The target is an immunity 53 family protein from Nannocystis, possibly a single domain of it.

Target sequence: MTHPSHPPAPSADPVLTRLQSWYASMCNDSWEHAHGVRIDTLDNPGWLVRIELGGAVLPAESFQPVIIDRSDSDWVRCRVEDGSFQATGGVANLLEILEIFLRFAGA

Starting nanobody, numbered sequentially like the target: EVQLVESGGGLVQTGGSLRLSCTASGSSTSFAAEGWYRQVPGTQYELVAGIYDFGRIYYEDSVKGRFTISRDNAKNTLYLQMNSLKPEDTGMYYCAGLSFDTPRKSWGQGTQVTVSS

Every structure here is a model, so each effect on binding is a prediction rather than a measurement.

## Candidate 1: F100S and P103V

With the swaps F100S and P103V in the nanobody's CDR3, predicted affinity falls sharply. In the starting design, F100 lies against target L48, R50, Q86 and A87, while P103 only grazes target R38 and D40. The candidate has no reliable placement on the target. Serine cannot cover the surface a phenyl ring does, which may explain the loss, although the swaps are not tested separately.

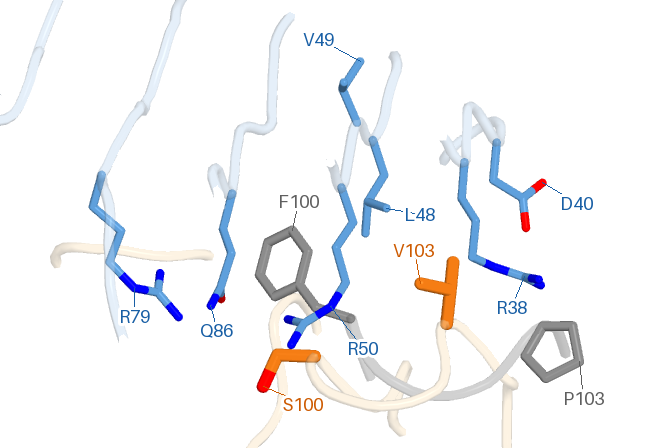
F100S and P103V near target R38, L48, R50 and Q86, with old side chains in gray, new ones in orange and target residues in blue. The close-ups each come from a single predicted structure, whose polar contacts are dashed; the text goes by what most predictions agree on, which may be fewer bonds.

## Candidate 2: A32S and R56K

Pairing A32S in CDR1 with R56K in CDR2 is computed to be strongly unfavorable. Binder A32 ordinarily touches target L48, and binder R56 forms salt bridges with target D69 and D72 while resting on W75. No trustworthy complex emerges. Lysine keeps the charge but lacks arginine's flat, hydrogen-bonding guanidinium, and serine puts a hydroxyl beside a leucine, so either could be at fault.

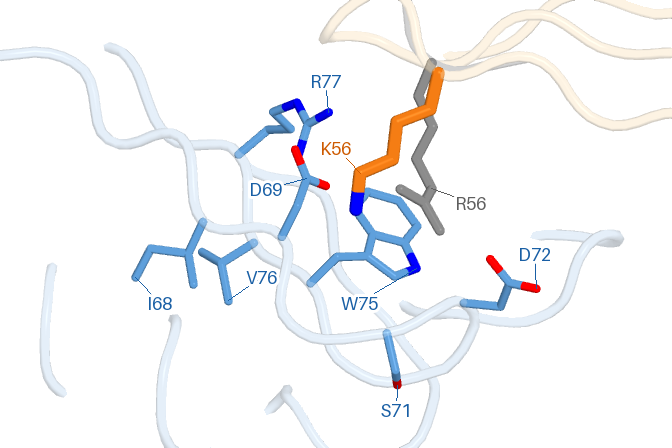
R56K laid onto the earlier design's pose, near target D69, D72, W75 and R77.

## Candidate 3: Y52D and L98F

Y52D in CDR2 and L98F in CDR3 are together predicted to diminish binding greatly. Binder Y52 sits against target N44, and binder L98 against target L48. The new arrangement is uncertain, but aspartate plausibly costs aromatic surface while phenylalanine may crowd the leucine contact.

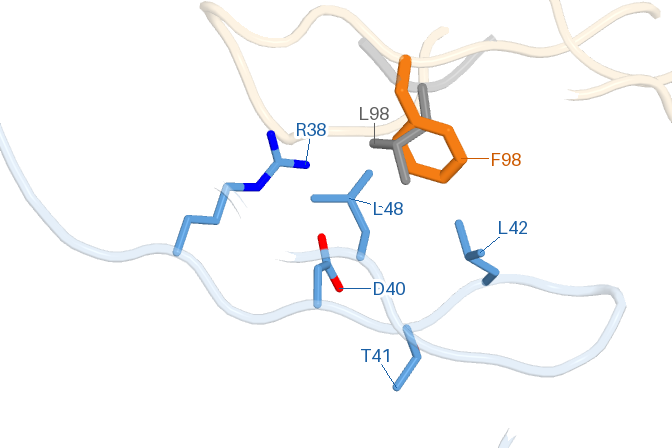
L98F laid onto the earlier design's pose, near target R38, L42 and L48.

## Candidate 4: T102Y and P103K

Predicted affinity falls steeply with T102Y and P103K in CDR3. Binder T102 hydrogen-bonds to target R38 through its backbone, which tyrosine could in principle also do. With no dependable model of the complex, I can only suggest that the added bulk disturbs the loop or that lysine is repelled by R38.

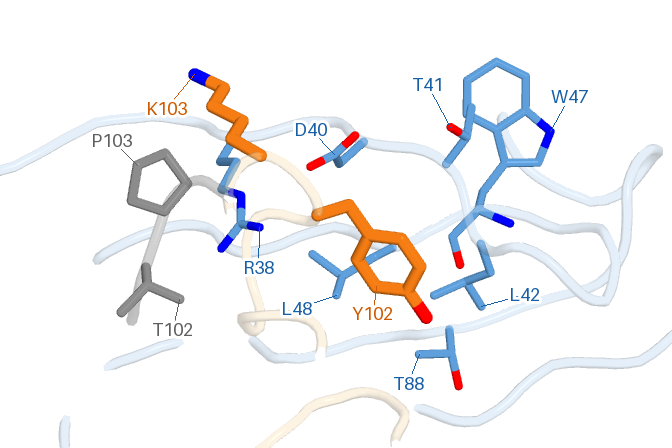
T102Y and P103K laid onto the earlier design's pose, near target R38, D40 and L48.

## Candidate 5: F100W and P103S

F100W with P103S is predicted to boost binding. Binder W100 retains the contacts with target L48, R50, Q86 and A87 and extends to T88. Its backbone keeps the hydrogen bond to target R38 but loses the one to R50. Binder S103 is as peripheral as the proline was, and binder D53 gains a backbone hydrogen bond to target R77.

The larger ring seems well suited to this broad stretch of strand, though serine might also help by freeing the loop. Both swaps carry forward into the running best.

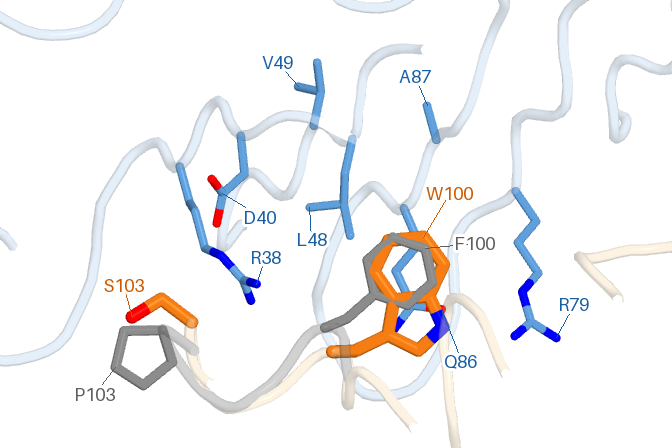
F100W and P103S near target R38, L48, Q86 and A87.

## Candidate 6: Y52R and D53K

Putting Y52R and D53K into CDR2 is computed to be highly unfavorable. In the running best, Y52 contacts target L42 and N44, and D53 forms a salt bridge with target R79 beside R77. The candidate finds no convincing position, probably because it brings positive charges toward those arginines and removes their acidic partner.

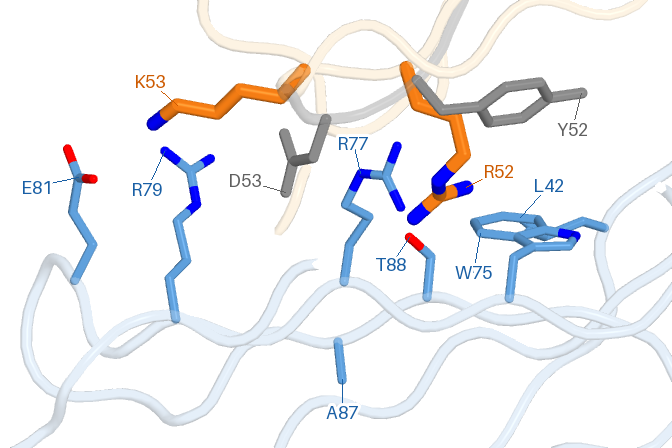
Y52R and D53K laid onto the earlier design's pose, near target L42, W75, R77 and R79.

## Candidate 7: Y52L and S103K

When Y52L joins S103K, predicted affinity falls a long way. Binder L52 keeps target L42 and touches W75 in place of N44, while binder K103 merely brushes target R38. Elsewhere, binder D53 loses its backbone bond to target R77, and binder L98 and W100 lose target L48 and T88, respectively. Both loops appear to sit less snugly, perhaps from the missing ring or from lysine's charge near R38.

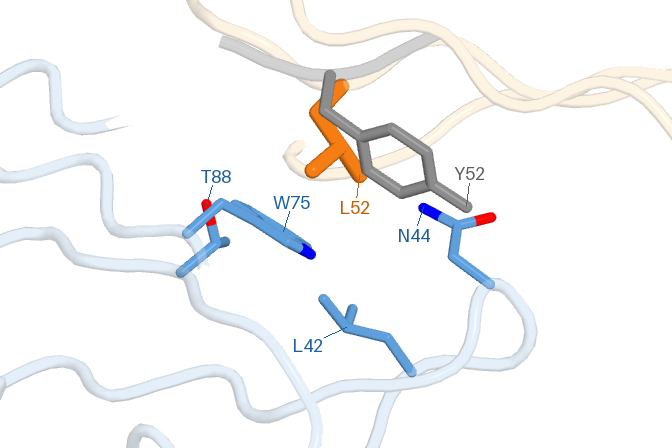
Y52L near target L42, N44, W75 and T88.

## Candidate 8: R56Q and S103N

The combination of R56Q and S103N is predicted to diminish binding severely. Binder R56 pairs with target D69, hydrogen-bonds to the backbone of S71 and D72, and lies against W75 and R77. The new complex cannot be modeled with confidence. Shorter, neutral glutamine cannot make the salt bridge, a likelier culprit than the change at the lightly engaged binder position 103.

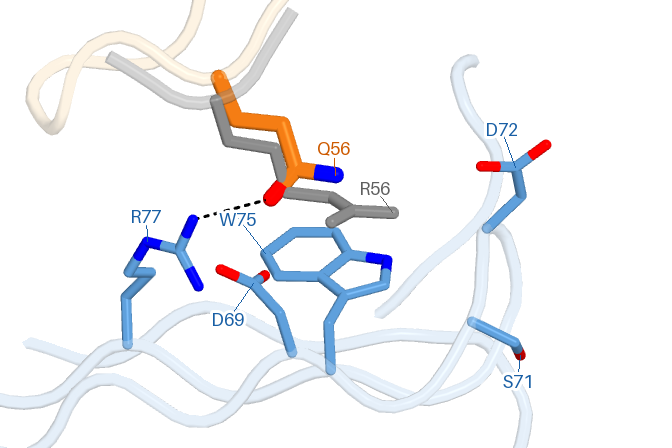
R56Q near target D69, S71, D72, W75 and R77.

## Candidate 9: Y58I and K105Y

Y58I in CDR2 plus K105Y in CDR3 is computed to be very unfavorable. These swaps remove the ring against target N44 and the salt bridge with target D43, so both act on the same target loop. Losing that hold could be why no clear binding mode appears.

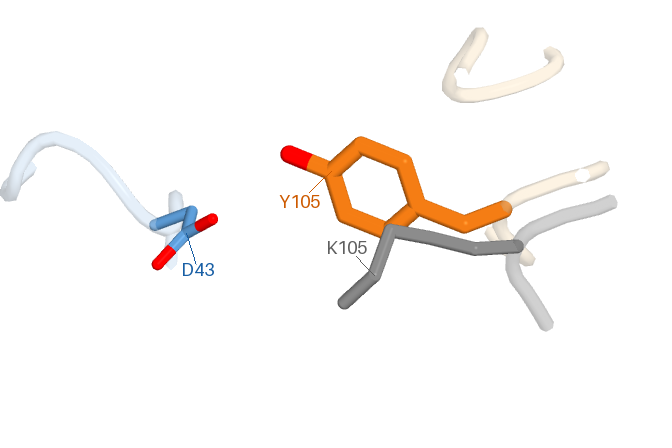
K105Y near target D43.

## Candidate 10: L98V and W100D

Predicted affinity falls heavily for L98V with W100D. Both original binder side chains cover target L48, and the candidate's placement is unreliable. Aspartate might seem a match for nearby target R50, but shrinking both residues probably leaves too little nonpolar surface against the leucine.

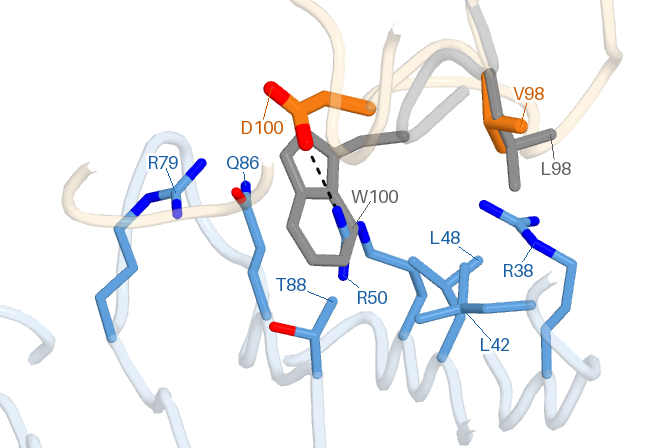
L98V and W100D near target R38, L48, R50 and T88.

## Candidate 11: A33E and D101E

With A33E in CDR1 and D101E in CDR3, predicted affinity rises. Binder A33 hardly reaches target L42, whereas E33 lies against L42 and D43 and hydrogen-bonds to the backbone of D43 and N44. Binder E101 gives up the salt bridge with target R50 and makes a backbone hydrogen bond to R38. Binder S103 now bonds to R38 as well, while binder T102 lets go of it.

Backbone NH groups are good partners for a carboxylate, which may outweigh E33's closeness to the negative target D43. Neither swap is isolated, and both join the running best.

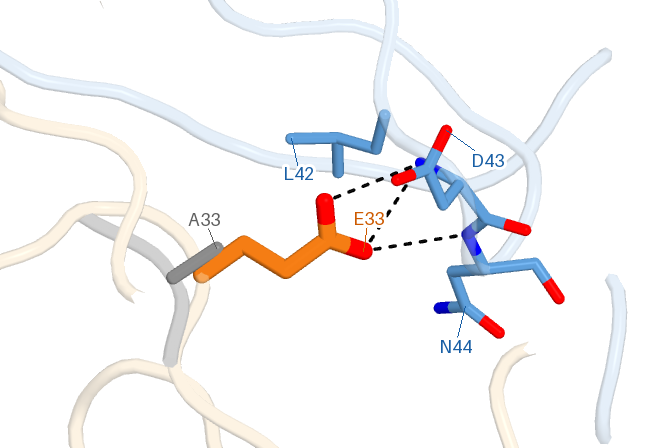
A33E near target L42, D43 and N44.

## Candidate 12: Y52L and S99T

Y52L, this time with S99T in CDR3, is predicted to diminish binding. Binder L52 touches target L42, N44 and W75, just as the tyrosine now does, and binder T99 and T102 gain backbone bonds to target R38. However, binder D53 loses target R77 and binder F54 loses target P65. The D53 backbone bond disappears in both Y52L candidates, suggesting that tyrosine helps position CDR2.

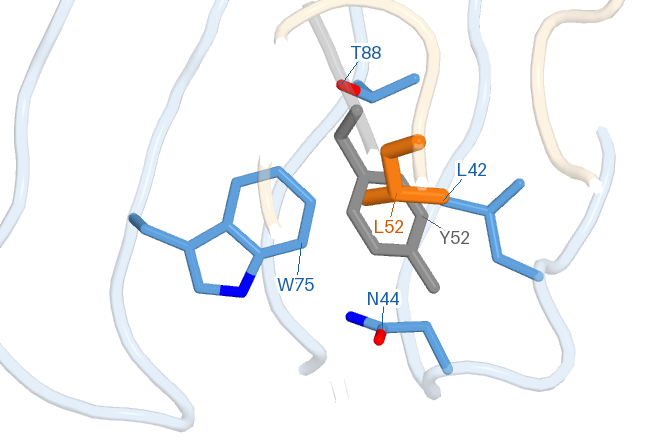
Y52L near target L42, N44, W75 and T88.

## Candidate 13: R56S and L98M

R56S together with L98M is computed to be markedly unfavorable. Binder S56 hydrogen-bonds to target R77 but abandons D69, D72 and W75, and binder M98 only skims target L48 and its neighbors. Binder D53 and F54 again lose target R77 and P65. New hydrogen bonds to target N44 and R38 apparently cannot make up for the lost salt bridge and looser packing.

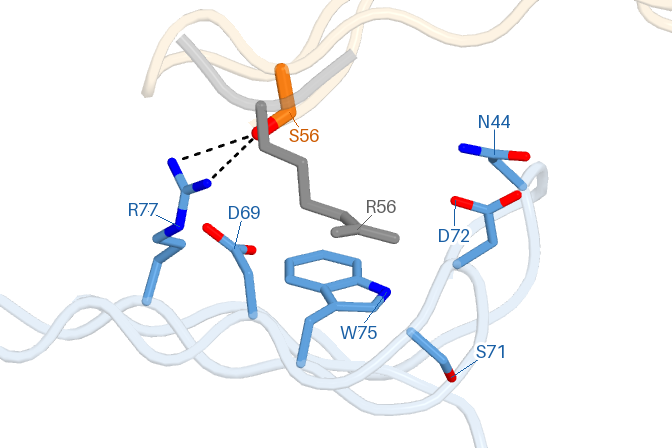
R56S near target D69, D72, W75 and R77.

## Candidate 14: Y52W and K105L

Under Y52W and K105L, predicted affinity falls substantially, and the model cannot settle on a complex. Tryptophan may be too large for the tyrosine's place among target L42, N44 and W75. Leucine also removes the salt bridge with target D43, as K105Y does in candidate 9.

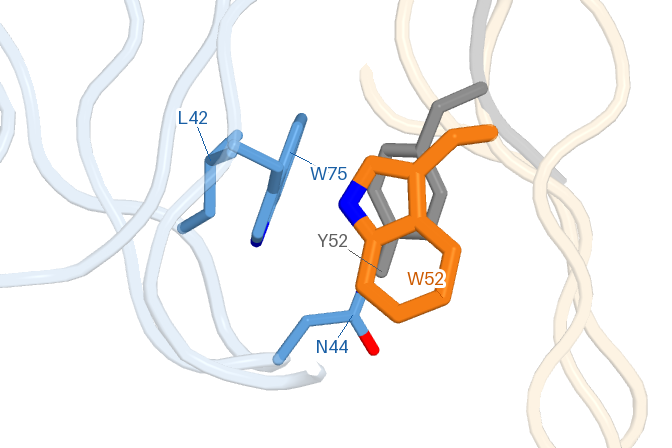
Y52W near target L42, N44 and W75.

## Candidate 15: R56N and Y58V

R56N and Y58V are predicted to diminish binding considerably. There is no credible structure to inspect, but asparagine lacks the charge and reach for target D69, and valine offers target N44 much less surface than tyrosine.

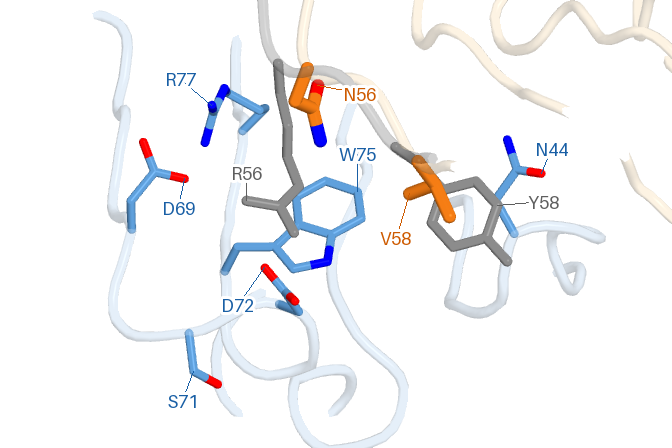
R56N and Y58V near target N44, D69, D72 and W75.

## Candidate 16: Y52T and Y58F

Changing both CDR2 tyrosines, through Y52T and Y58F, is computed to be strongly unfavorable. Binder F58 preserves the contact with target N44, but binder T52 loses target L42 and scarcely reaches N44 and W75. Binder D53 parts from target R77, and binder E33 no longer presses against target D43. The contacts point mainly to the small threonine, without clearing phenylalanine.

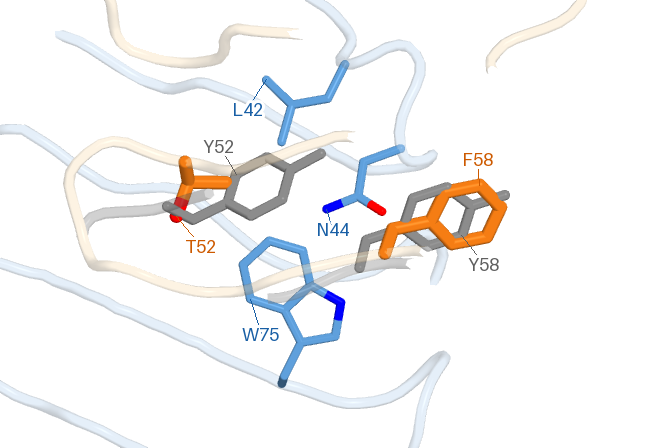
Y52T and Y58F near target L42, N44 and W75.

## Candidate 17: R56G and Y58R

Predicted affinity falls sharply when R56G and Y58R shift the arginine along CDR2. Binder R58 takes over contact with target W75 and the D72 backbone, while G56 makes almost no contact. Binder E33 and framework L47 gain contacts with target N44, but the D69 salt bridge and the backbone bond to target R77 are gone. The relocated arginine seems to do only part of the job.

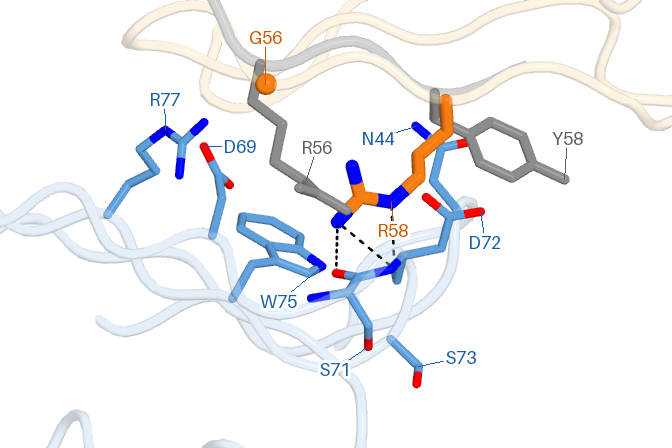
R56G and Y58R near target N44, D69, D72 and W75.

## Candidate 18: E33I and F54M

E33I with F54M in CDR2 is predicted to diminish binding. Binder I33 cannot hydrogen-bond to the backbone of target D43 and N44, and only brushes N44. Binder M54 keeps the phenylalanine's contacts with target P65, I67, R77 and R79 and adds C78. Binder Y52 gains contacts too, but binder D53 loses target R77. The result fits a useful role for E33, although flexible methionine may share the blame.

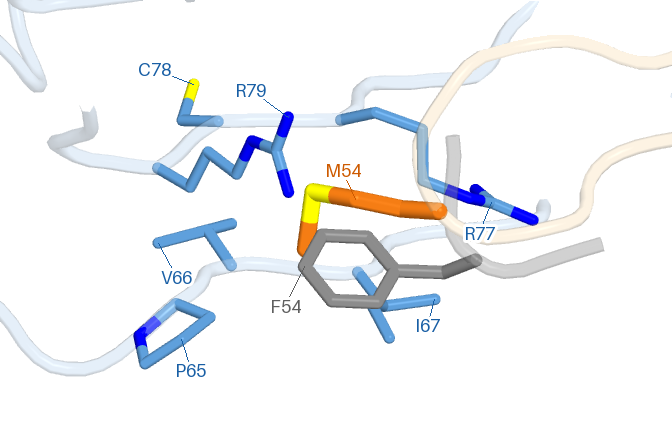
F54M near target P65, I67, R77, C78 and R79.

## What this target wants

The best design is candidate 11, carrying A33E, F100W, D101E and P103S. Its modeled interface is confident, and its predicted affinity is far above that of the start.

Final nanobody: EVQLVESGGGLVQTGGSLRLSCTASGSSTSFAEEGWYRQVPGTQYELVAGIYDFGRIYYEDSVKGRFTISRDNAKNTLYLQMNSLKPEDTGMYYCAGLSWETSRKSWGQGTQVTVSS

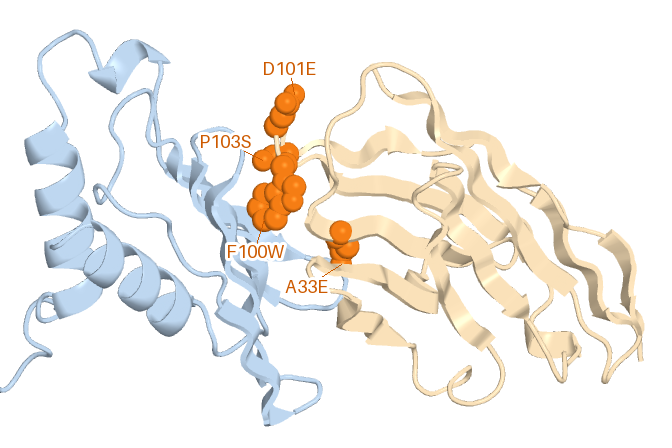
The final complex, with the target in pale blue, the binder in pale orange and side chains that differ from the start as orange spheres.

The predictions favor nonpolar cover over target L48, supplied by binder A32, L98 and a large aromatic at 100, with tryptophan reaching T88. Nearby, binder W100, E101 and S103 hydrogen-bond to target R38. At the target's D43 and N44 loop, they favor a glutamate at binder 33 for the backbone, with binder K105 and framework Y37 engaging D43 and binder Y58 against N44.

In CDR2, they favor tyrosine at 52 among target L42, N44 and W75, an acid at 53 for target R79, phenylalanine at 54 over target P65 and I67, and arginine at 56 for target D69 and W75. Framework K64 adds a salt bridge with target D72.

The predictions argue against replacing binder Y52, R56, L98 or K105, shrinking position 100, or placing lysine at 53 or 103 beside the target's arginines. Because every candidate combines two swaps, these single-position preferences remain inferences.